The starting design is a nanobody (VHH) directed at a CopG family transcriptional regulator.

Target sequence: MNRKIGIVGIIVAERNKNAPLVNQILSEHAEIILARMGIPQKETDTGFISLFVEGNTDRIGSLTGKLGMIKGVTVKSLLISEKEKK

Starting nanobody: QVQLVETGGGLVQTGGSLRLSCKASGRTFSILIMGWFRQAPGKERDFVAKIYVLTGRITYADSVKGRFTISRDNASNMVYLLMNNLKPEDTAVYYCAAVVSRRINPYVELIRKYWGQGTQVTVSS

The two are predicted to dock like this:
């Protein structure tokens, strides 16, 4: 499995409705999340989440795929391979 | 920070049972995942079992399925590993591990892994 590092950006529309399932998915992938930042925008009921991630391709794909299946949730990632460093 | 302390290791005969305990303590944190790993002499640390705190989902390594049971006390930061039908190949130092979230400000959480010091389990023939 290739290991990747990078960022994942998440926009959560209908935040009051969608946040519980989004948070559950994030918790189930906590092993690959190094940090998360979240900012709500109350006027539009929207949440913005950014993640720093490090993990194998399958686990990161599971995270982004499950989030992307939620109506009203948009997910984009910017990943690079962690190659032979040492 | 978060400290993990394992207890319950010891010497047991093949076919016997042991129950390991792990207590997580420290300053303000939320535990997301707790689990057990083990390391036999000369080998890398191997996954044994874990539990996802929010959902209660449990995962086991194939080599221990049906023999080991992980559980967690909801009232405390305790996790247990009940090991039945022990075999000599289960001999190892057993480590408790936790994936922990700490909120450093209203917007940012850091997620880190912590390890205990380990407890020896020896299964004699």
């Amino acid at each position: 499995m290739n290991r990747k590092i990078g960022i994942v950006g998440i926009i959560v529309a209908e935040r009051n409705k969608n946040a519980p399932l989004v948070n559950q998915i994030l918790s189930e992938h906590a092993e690959i999340i190094l940090a998360r930042m979240g900012i709500p925008q109350k006027e539009t009921d929207t949440g913005f989440i950014s993640l720093f991630v490090e993990g194998n391709t399958d686990r990161i794909g599971s995270l982004t795929g499950k989030l992307g299946m939620i109506k009203g949730v948009t997910v984009k990632s910017l990943l690079i391979s962690e190659k032979e460093k040492k | 920070q978060v400290q993990l302390v394992e207890t319950g290791g010891g010497l047991v005969q093949t076919g016997g049972s042991l129950r390991l305990s792990c207590k997580a303590s420290g300053r303000t944190f939320s535990i997301l995942i707790m689990g057990w790993f083990r390391q036999a002499p000369g080998k890398e640390r191997d996954f044994v079992a874990k539990i996802y705190v929010l959902t209660g989902r449990i995962t086991y390594a194939d080599s221990v399925k049906g023999r080991f049971t992980i559980s967690r006390d909801n009232a405390s930061n305790m996790v247990y590993l009940l090991m039945n039908n022990l075999k000599p190949e289960d001999t190892a130092v057993y480590y408790c591990a936790a994936v922990v979230s700490r909120r450093i400000n209203p917007y940012v959480e850091l997620i880190r892994k912590y390890w205990g010091q380990g407890t020896q389990v020896t299964v004699s023939s």

Structures and effects on binding are a prediction model's informed guesses, not measurements. Numbering runs sequentially along each chain, without an antibody scheme.

The nanobody sits across a helix and a strand of the target. CDR1 and CDR2 cover the helix from Gln24 to Glu31, where binder Lys50 forms a salt bridge with target Glu31. CDR3 runs along the strand, making backbone hydrogen bonds to target Leu34, Arg36 and Gly38.

## Variant 1: position 52

Swap in p.Tyr52Phe and the nanobody ends up a stronger predicted binder. This CDR2 ring packs against target Glu28 with or without its hydroxyl, so the contacts do not explain the gain. The variant becomes the running best.

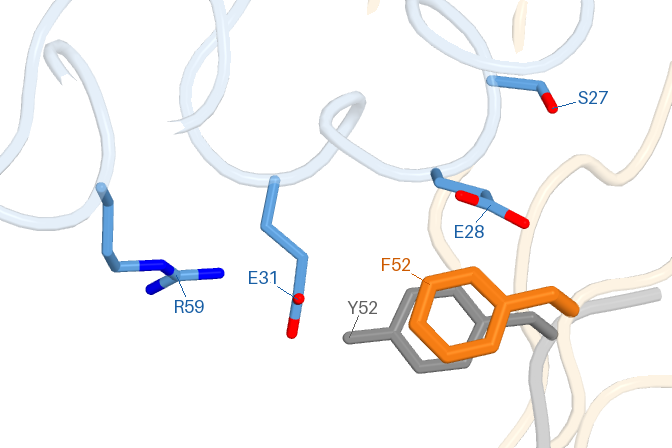
p.Tyr52Phe near target Ser27, Glu28 and Glu31, with the old side chain gray, the new one orange and target residues blue. Here and below, any dashes link polar atoms that lie close in one sampled model; a bond that most other predictions lack is treated as absent in the text.

## Variant 2: positions 52 and 54

Against the target, p.Phe52Tyr/p.Leu54Gly performs far worse than the running best in the model. Tyr52 adds a hydrogen bond to the backbone of target Glu28, but Gly54 loses leucine's packing on target Gln24 and Ser27. Removing that side chain plausibly leaves the helix poorly covered, though the two swaps are not separated here. Neither is kept.

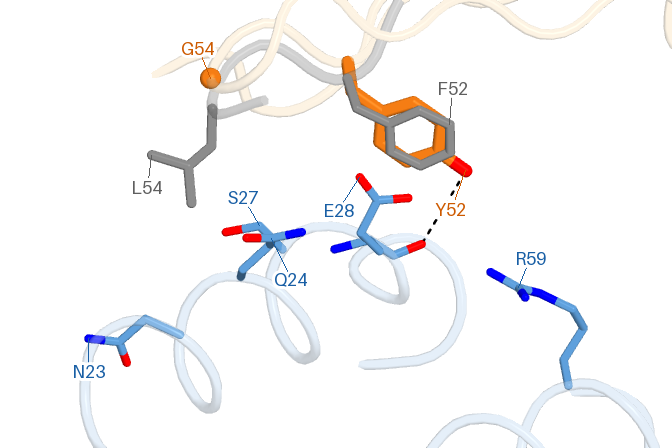
p.Phe52Tyr/p.Leu54Gly near target Gln24, Ser27 and Glu28.

## Variant 3: positions 28, 30, 32 and 54

Compared with the running best, p.Thr28Gly/p.Ser30Thr/p.Leu32Asn/p.Leu54Ile is predicted to enhance affinity. In CDR1, Asn32 keeps leucine's contact with target Ala30 and also packs against and hydrogen-bonds to Ser27, a natural partner for an amide. Ile54 still covers target Gln24 and Ser27, and binder Thr55 gains a hydrogen bond to target Glu28. Binder positions 28 and 30 make no lasting contact before or after. No single swap can be credited, and all four are carried forward.

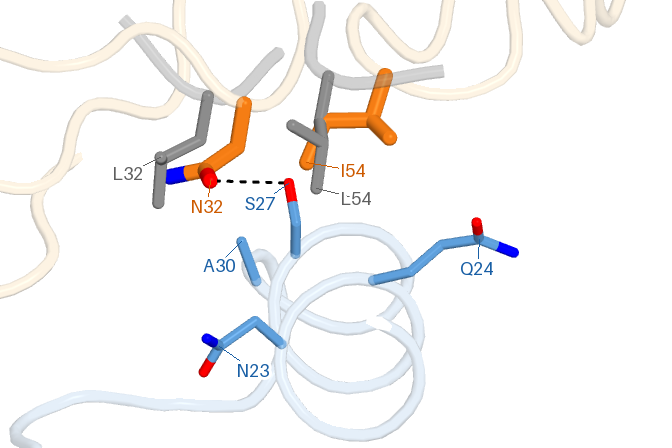
p.Leu32Asn and p.Leu54Ile near target Gln24, Ser27 and Ala30.

## Variant 4: positions 55 and 102

It seems from the prediction that p.Thr55Ser/p.Arg102Leu binds more strongly than the running best. Ser55 retains the hydrogen bond to target Glu28 but sheds threonine's packing on Gln24 and Glu28. Position 102, in CDR3, has no steady contact either way, and binder Arg57 loses a salt bridge to Glu28. These changes do not account for the improvement. Both swaps join the running best.

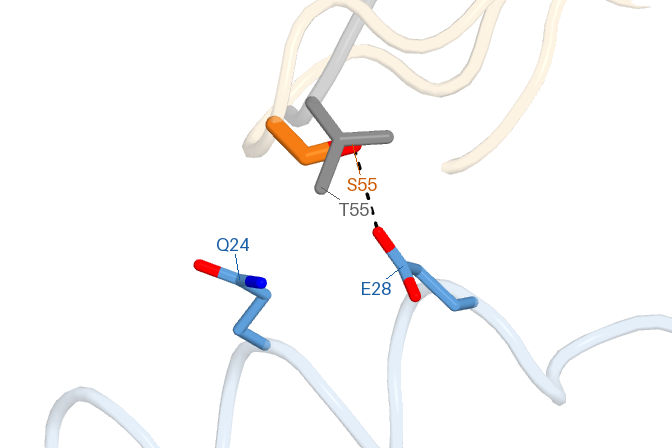
p.Thr55Ser near target Gln24 and Glu28.

## Variant 5: position 50

Following p.Lys50Ile, the nanobody is expected to bind less tightly. Lysine's long, positive side chain pairs with target Glu31, whereas the shorter, uncharged isoleucine has no steady target contact. Binder Ile33 also loses its packing on Glu31, although Lys113 now touches it. The missing salt bridge is the likely cost, and Lys50 stays.

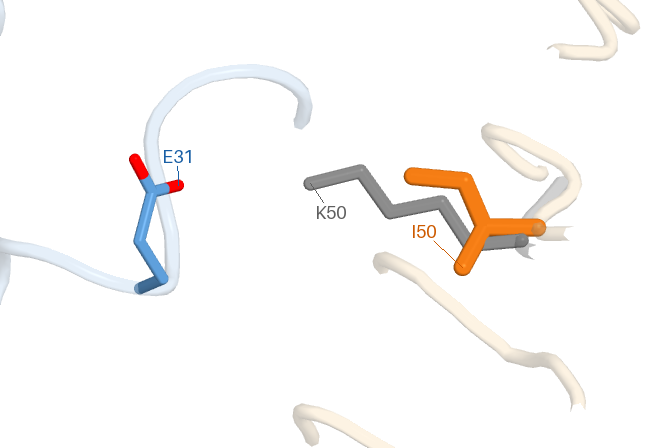
p.Lys50Ile near target Glu31.

## Variant 6: position 52

Swap in p.Phe52Leu and the result is a weaker predicted binder. Leucine still packs on target Glu28, but may cover it less well than a flat ring does. Binder Arg57 also comes close to target Lys66, a potentially repulsive pairing. Phe52 is retained.

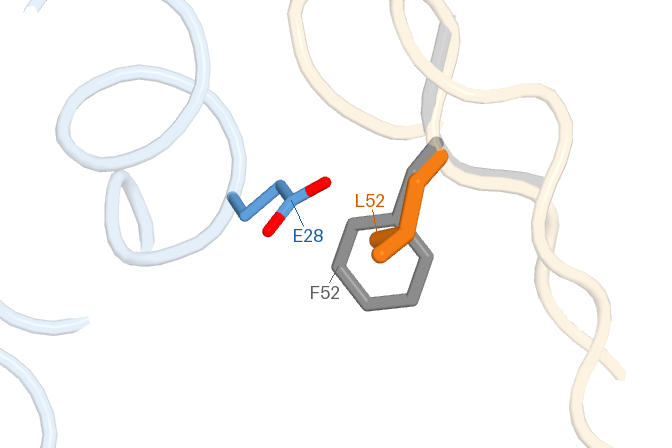
p.Phe52Leu near target Glu28.

## Variant 7: positions 32 and 54

In the model, p.Asn32Thr/p.Ile54Gly performs far worse than the running best. Thr32 still packs on target Ser27 and Ala30 but lacks the hydrogen bond to Ser27, while Gly54 gives up contact with Gln24 and Ser27. Both variants with Gly54 fare badly, suggesting that a side chain is needed there, although each includes another swap. The pair is dropped.

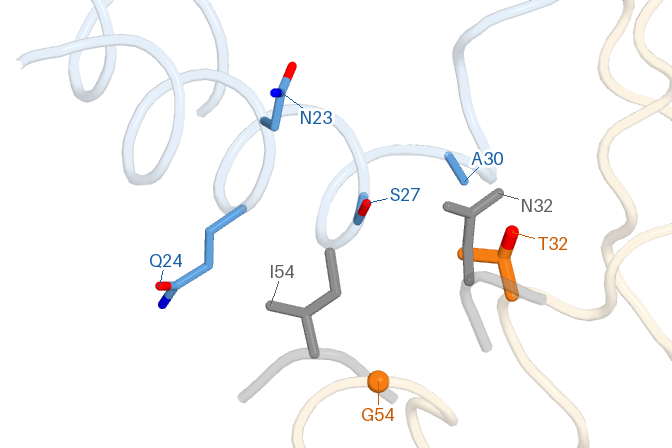
p.Asn32Thr/p.Ile54Gly near target Gln24, Ser27 and Ala30.

## Variant 8: positions 52 and 99

Relative to the running best, p.Phe52Ile/p.Val99Leu is predicted to reduce affinity sharply. Ile52 still touches target Glu28, and Leu99 in CDR3 extends valine's contact with target Ala30 to Glu31. No contact disappears, so the cause is unclear; the lost ring or crowding by the longer leucine could contribute. Neither swap is kept.

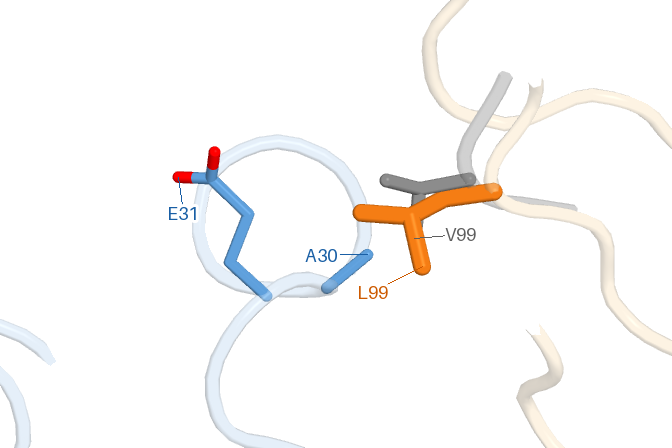
p.Val99Leu near target Ala30 and Glu31.

## Variant 9: position 55

The p.Ser55Phe variant seems, as modelled, to bind much less strongly than the running best. Phenylalanine packs on target Gln24 but cannot replace serine's hydrogen bond to Glu28. A bulky ring probably suits this polar spot poorly, and Ser55 stays.

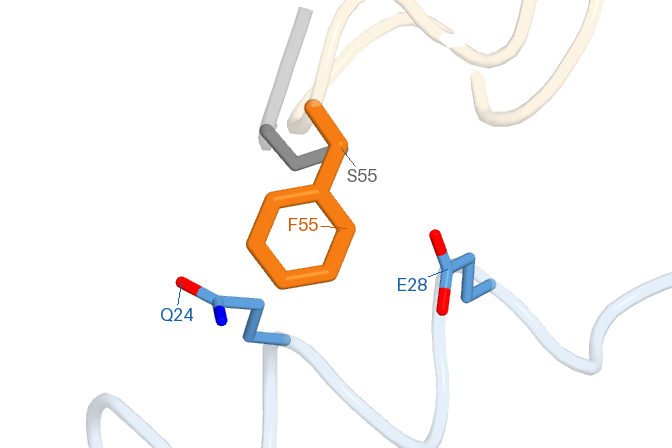
p.Ser55Phe near target Gln24 and Glu28.

## Variant 10: position 112

Following p.Arg112Phe, predicted binding is far weaker. Arginine in CDR3 hydrogen-bonds to the backbone of target Leu34, while phenylalanine has no side-chain donor and makes no lasting contact. Binder Lys50 and Ile33 also lose their hold on target Glu31. New contacts from binder Arg57 to Glu28 and Lys113 to Glu31 apparently fail to compensate. Arg112 is retained.

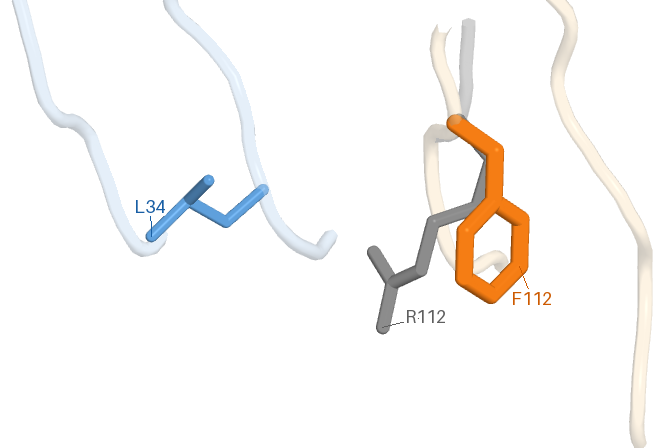
p.Arg112Phe near target Leu34.

## Variant 11: position 52

Swap in p.Phe52Tyr and predicted binding is about that of the running best. Both rings pack on target Glu28. The advantage of phenylalanine in variant 1 does not recur in this background, and the tolerance of tyrosine points to Gly54 as the likelier problem in variant 2. The running best keeps Phe52.

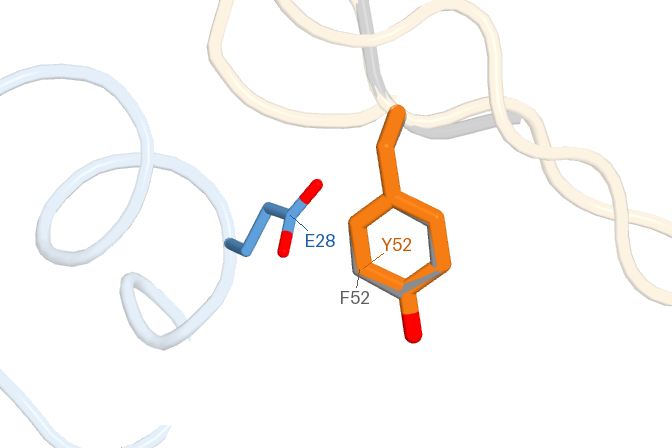
p.Phe52Tyr near target Glu28.

## Variant 12: positions 52, 108, 109 and 111

Against the target, p.Phe52Ile/p.Val108Ser/p.Glu109Ser/p.Ile111Leu is computed to perform far worse than the running best. The CDR3 backbone bonds to target Arg36 and Leu34 survive, but Ser108 only grazes Met37, where valine offered a nonpolar partner, and Leu111 no longer packs on Leu34. Ile52 touches target Ser27 and Glu28, while binder Lys50 loses its salt bridge to Glu31. Backbone pairing alone appears insufficient, though the blame cannot be divided. All four swaps are dropped.

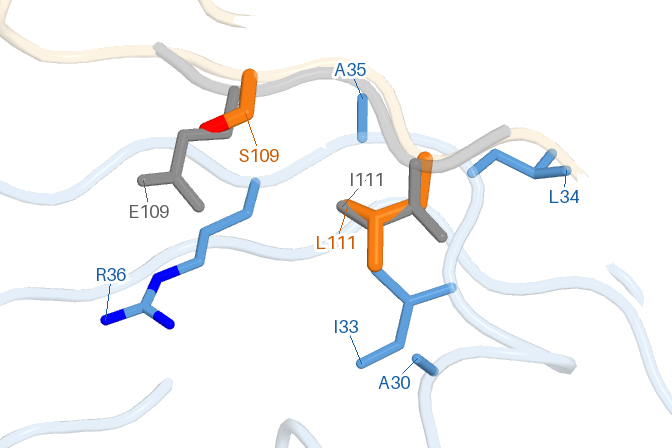
p.Glu109Ser and p.Ile111Leu near target Ala30 and Ile33 to Arg36.

## Variant 13: positions 54 and 57

Compared with the running best, p.Ile54Asp/p.Arg57Phe is predicted to reduce affinity greatly. Asp54 makes only marginal contact with target Gln24 and Ser27, which isoleucine covers, and Phe57 loses arginine's light touch on Glu28. Together the swaps also make CDR2 more negative beside an acidic helix, which may add to the loss. Neither is kept.

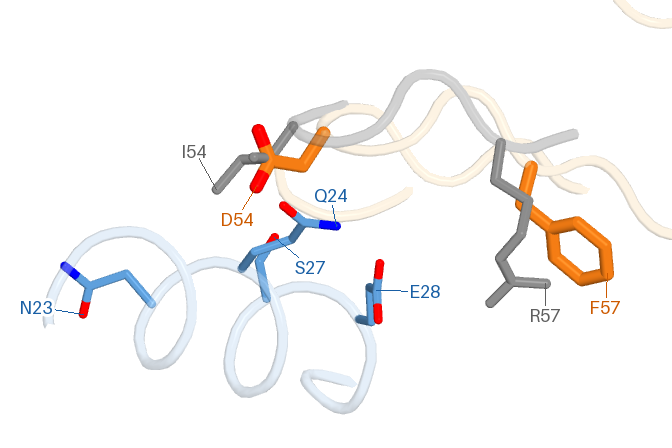
p.Ile54Asp/p.Arg57Phe near target Gln24, Ser27 and Glu28.

## Variant 14: position 107

The model suggests that p.Tyr107Phe binds about as strongly as the running best. This CDR3 residue bonds to target Gly38 backbone to backbone in both cases, so the hydroxyl seems dispensable. Tyr107 stays.

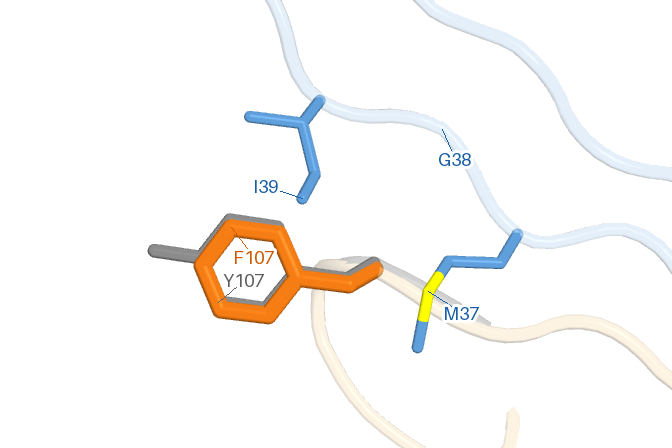
p.Tyr107Phe near target Met37, Gly38 and Ile39.

## Variant 15: position 109

Following p.Glu109Asp, the nanobody is expected to bind about as tightly as the running best. The backbone hydrogen bond to target Arg36 persists, which probably explains why a shorter acid is tolerated. Glu109 stays.

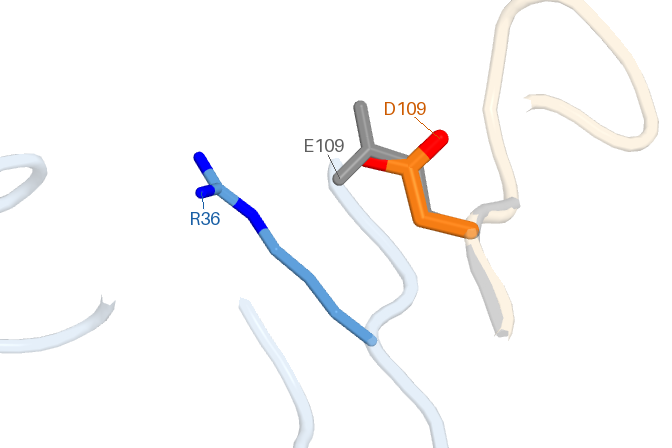
p.Glu109Asp near target Arg36.

## Variant 16: position 55

Swap in p.Ser55His and the nanobody ends up a much weaker predicted binder. Histidine keeps the hydrogen bond to target Glu28 and adds packing on Gln24 and Glu28, while binder Arg57 gains a salt bridge to Glu28. The extra contacts do not explain the drop. Together with the phenylalanine result, it suggests that size matters here even when the hydrogen bond survives. Ser55 is retained.

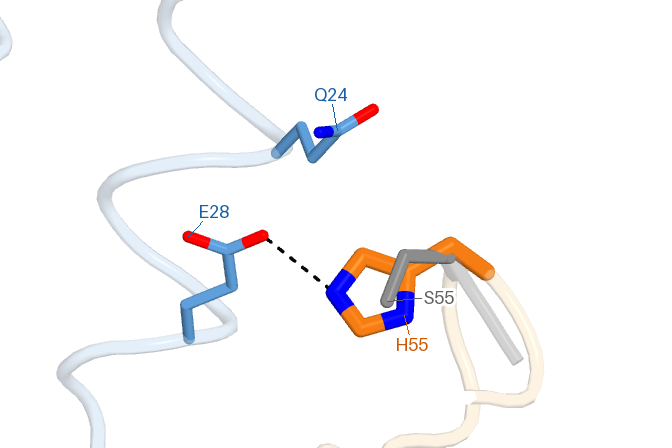
p.Ser55His near target Gln24 and Glu28.

## The resulting design

The overall best is variant 4, carrying p.Thr28Gly/p.Ser30Thr/p.Leu32Asn/p.Tyr52Phe/p.Leu54Ile/p.Thr55Ser/p.Arg102Leu. It is predicted to bind far better than the starting design, with a confidently modelled interface.

Final sequence: QVQLVETGGGLVQTGGSLRLSCKASGRGFTINIMGWFRQAPGKERDFVAKIFVISGRITYADSVKGRFTISRDNASNMVYLLMNNLKPEDTAVYYCAAVVSLRINPYVELIRKYWGQGTQVTVSS

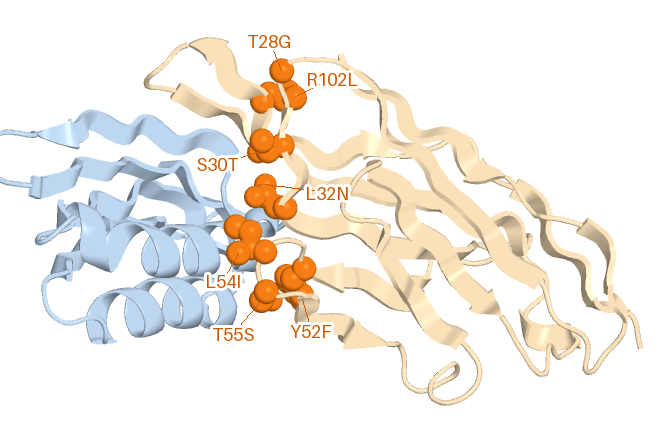
The final complex, with the target pale blue, the binder pale orange and side chains that differ from the start as orange spheres.

## What the target wants

Along the helix, the predictions favor lysine at binder position 50 to pair with target Glu31, and an aromatic ring at 52 and a small hydroxyl side chain at 55 against Glu28. With less certainty, since these changed only in combination, they favor a branched hydrophobic residue at 54 over Gln24 and Ser27, and asparagine at 32 bonding to Ser27.

Along the strand, they favor keeping the backbone bonds from binder positions 107, 109 and 111, and Arg112's bond to target Leu34. Conservative swaps at 107 and 109 are tolerated. Binder Val99, Val108 and Ile111 supply nonpolar packing, though none is tested alone.

The predictions disfavor rings at 55, leucine at 52, and nonpolar replacements for Lys50 or Arg112. Glycine or aspartate at 54 and isoleucine at 52 appear only in combinations that fare much worse, so they too are best avoided.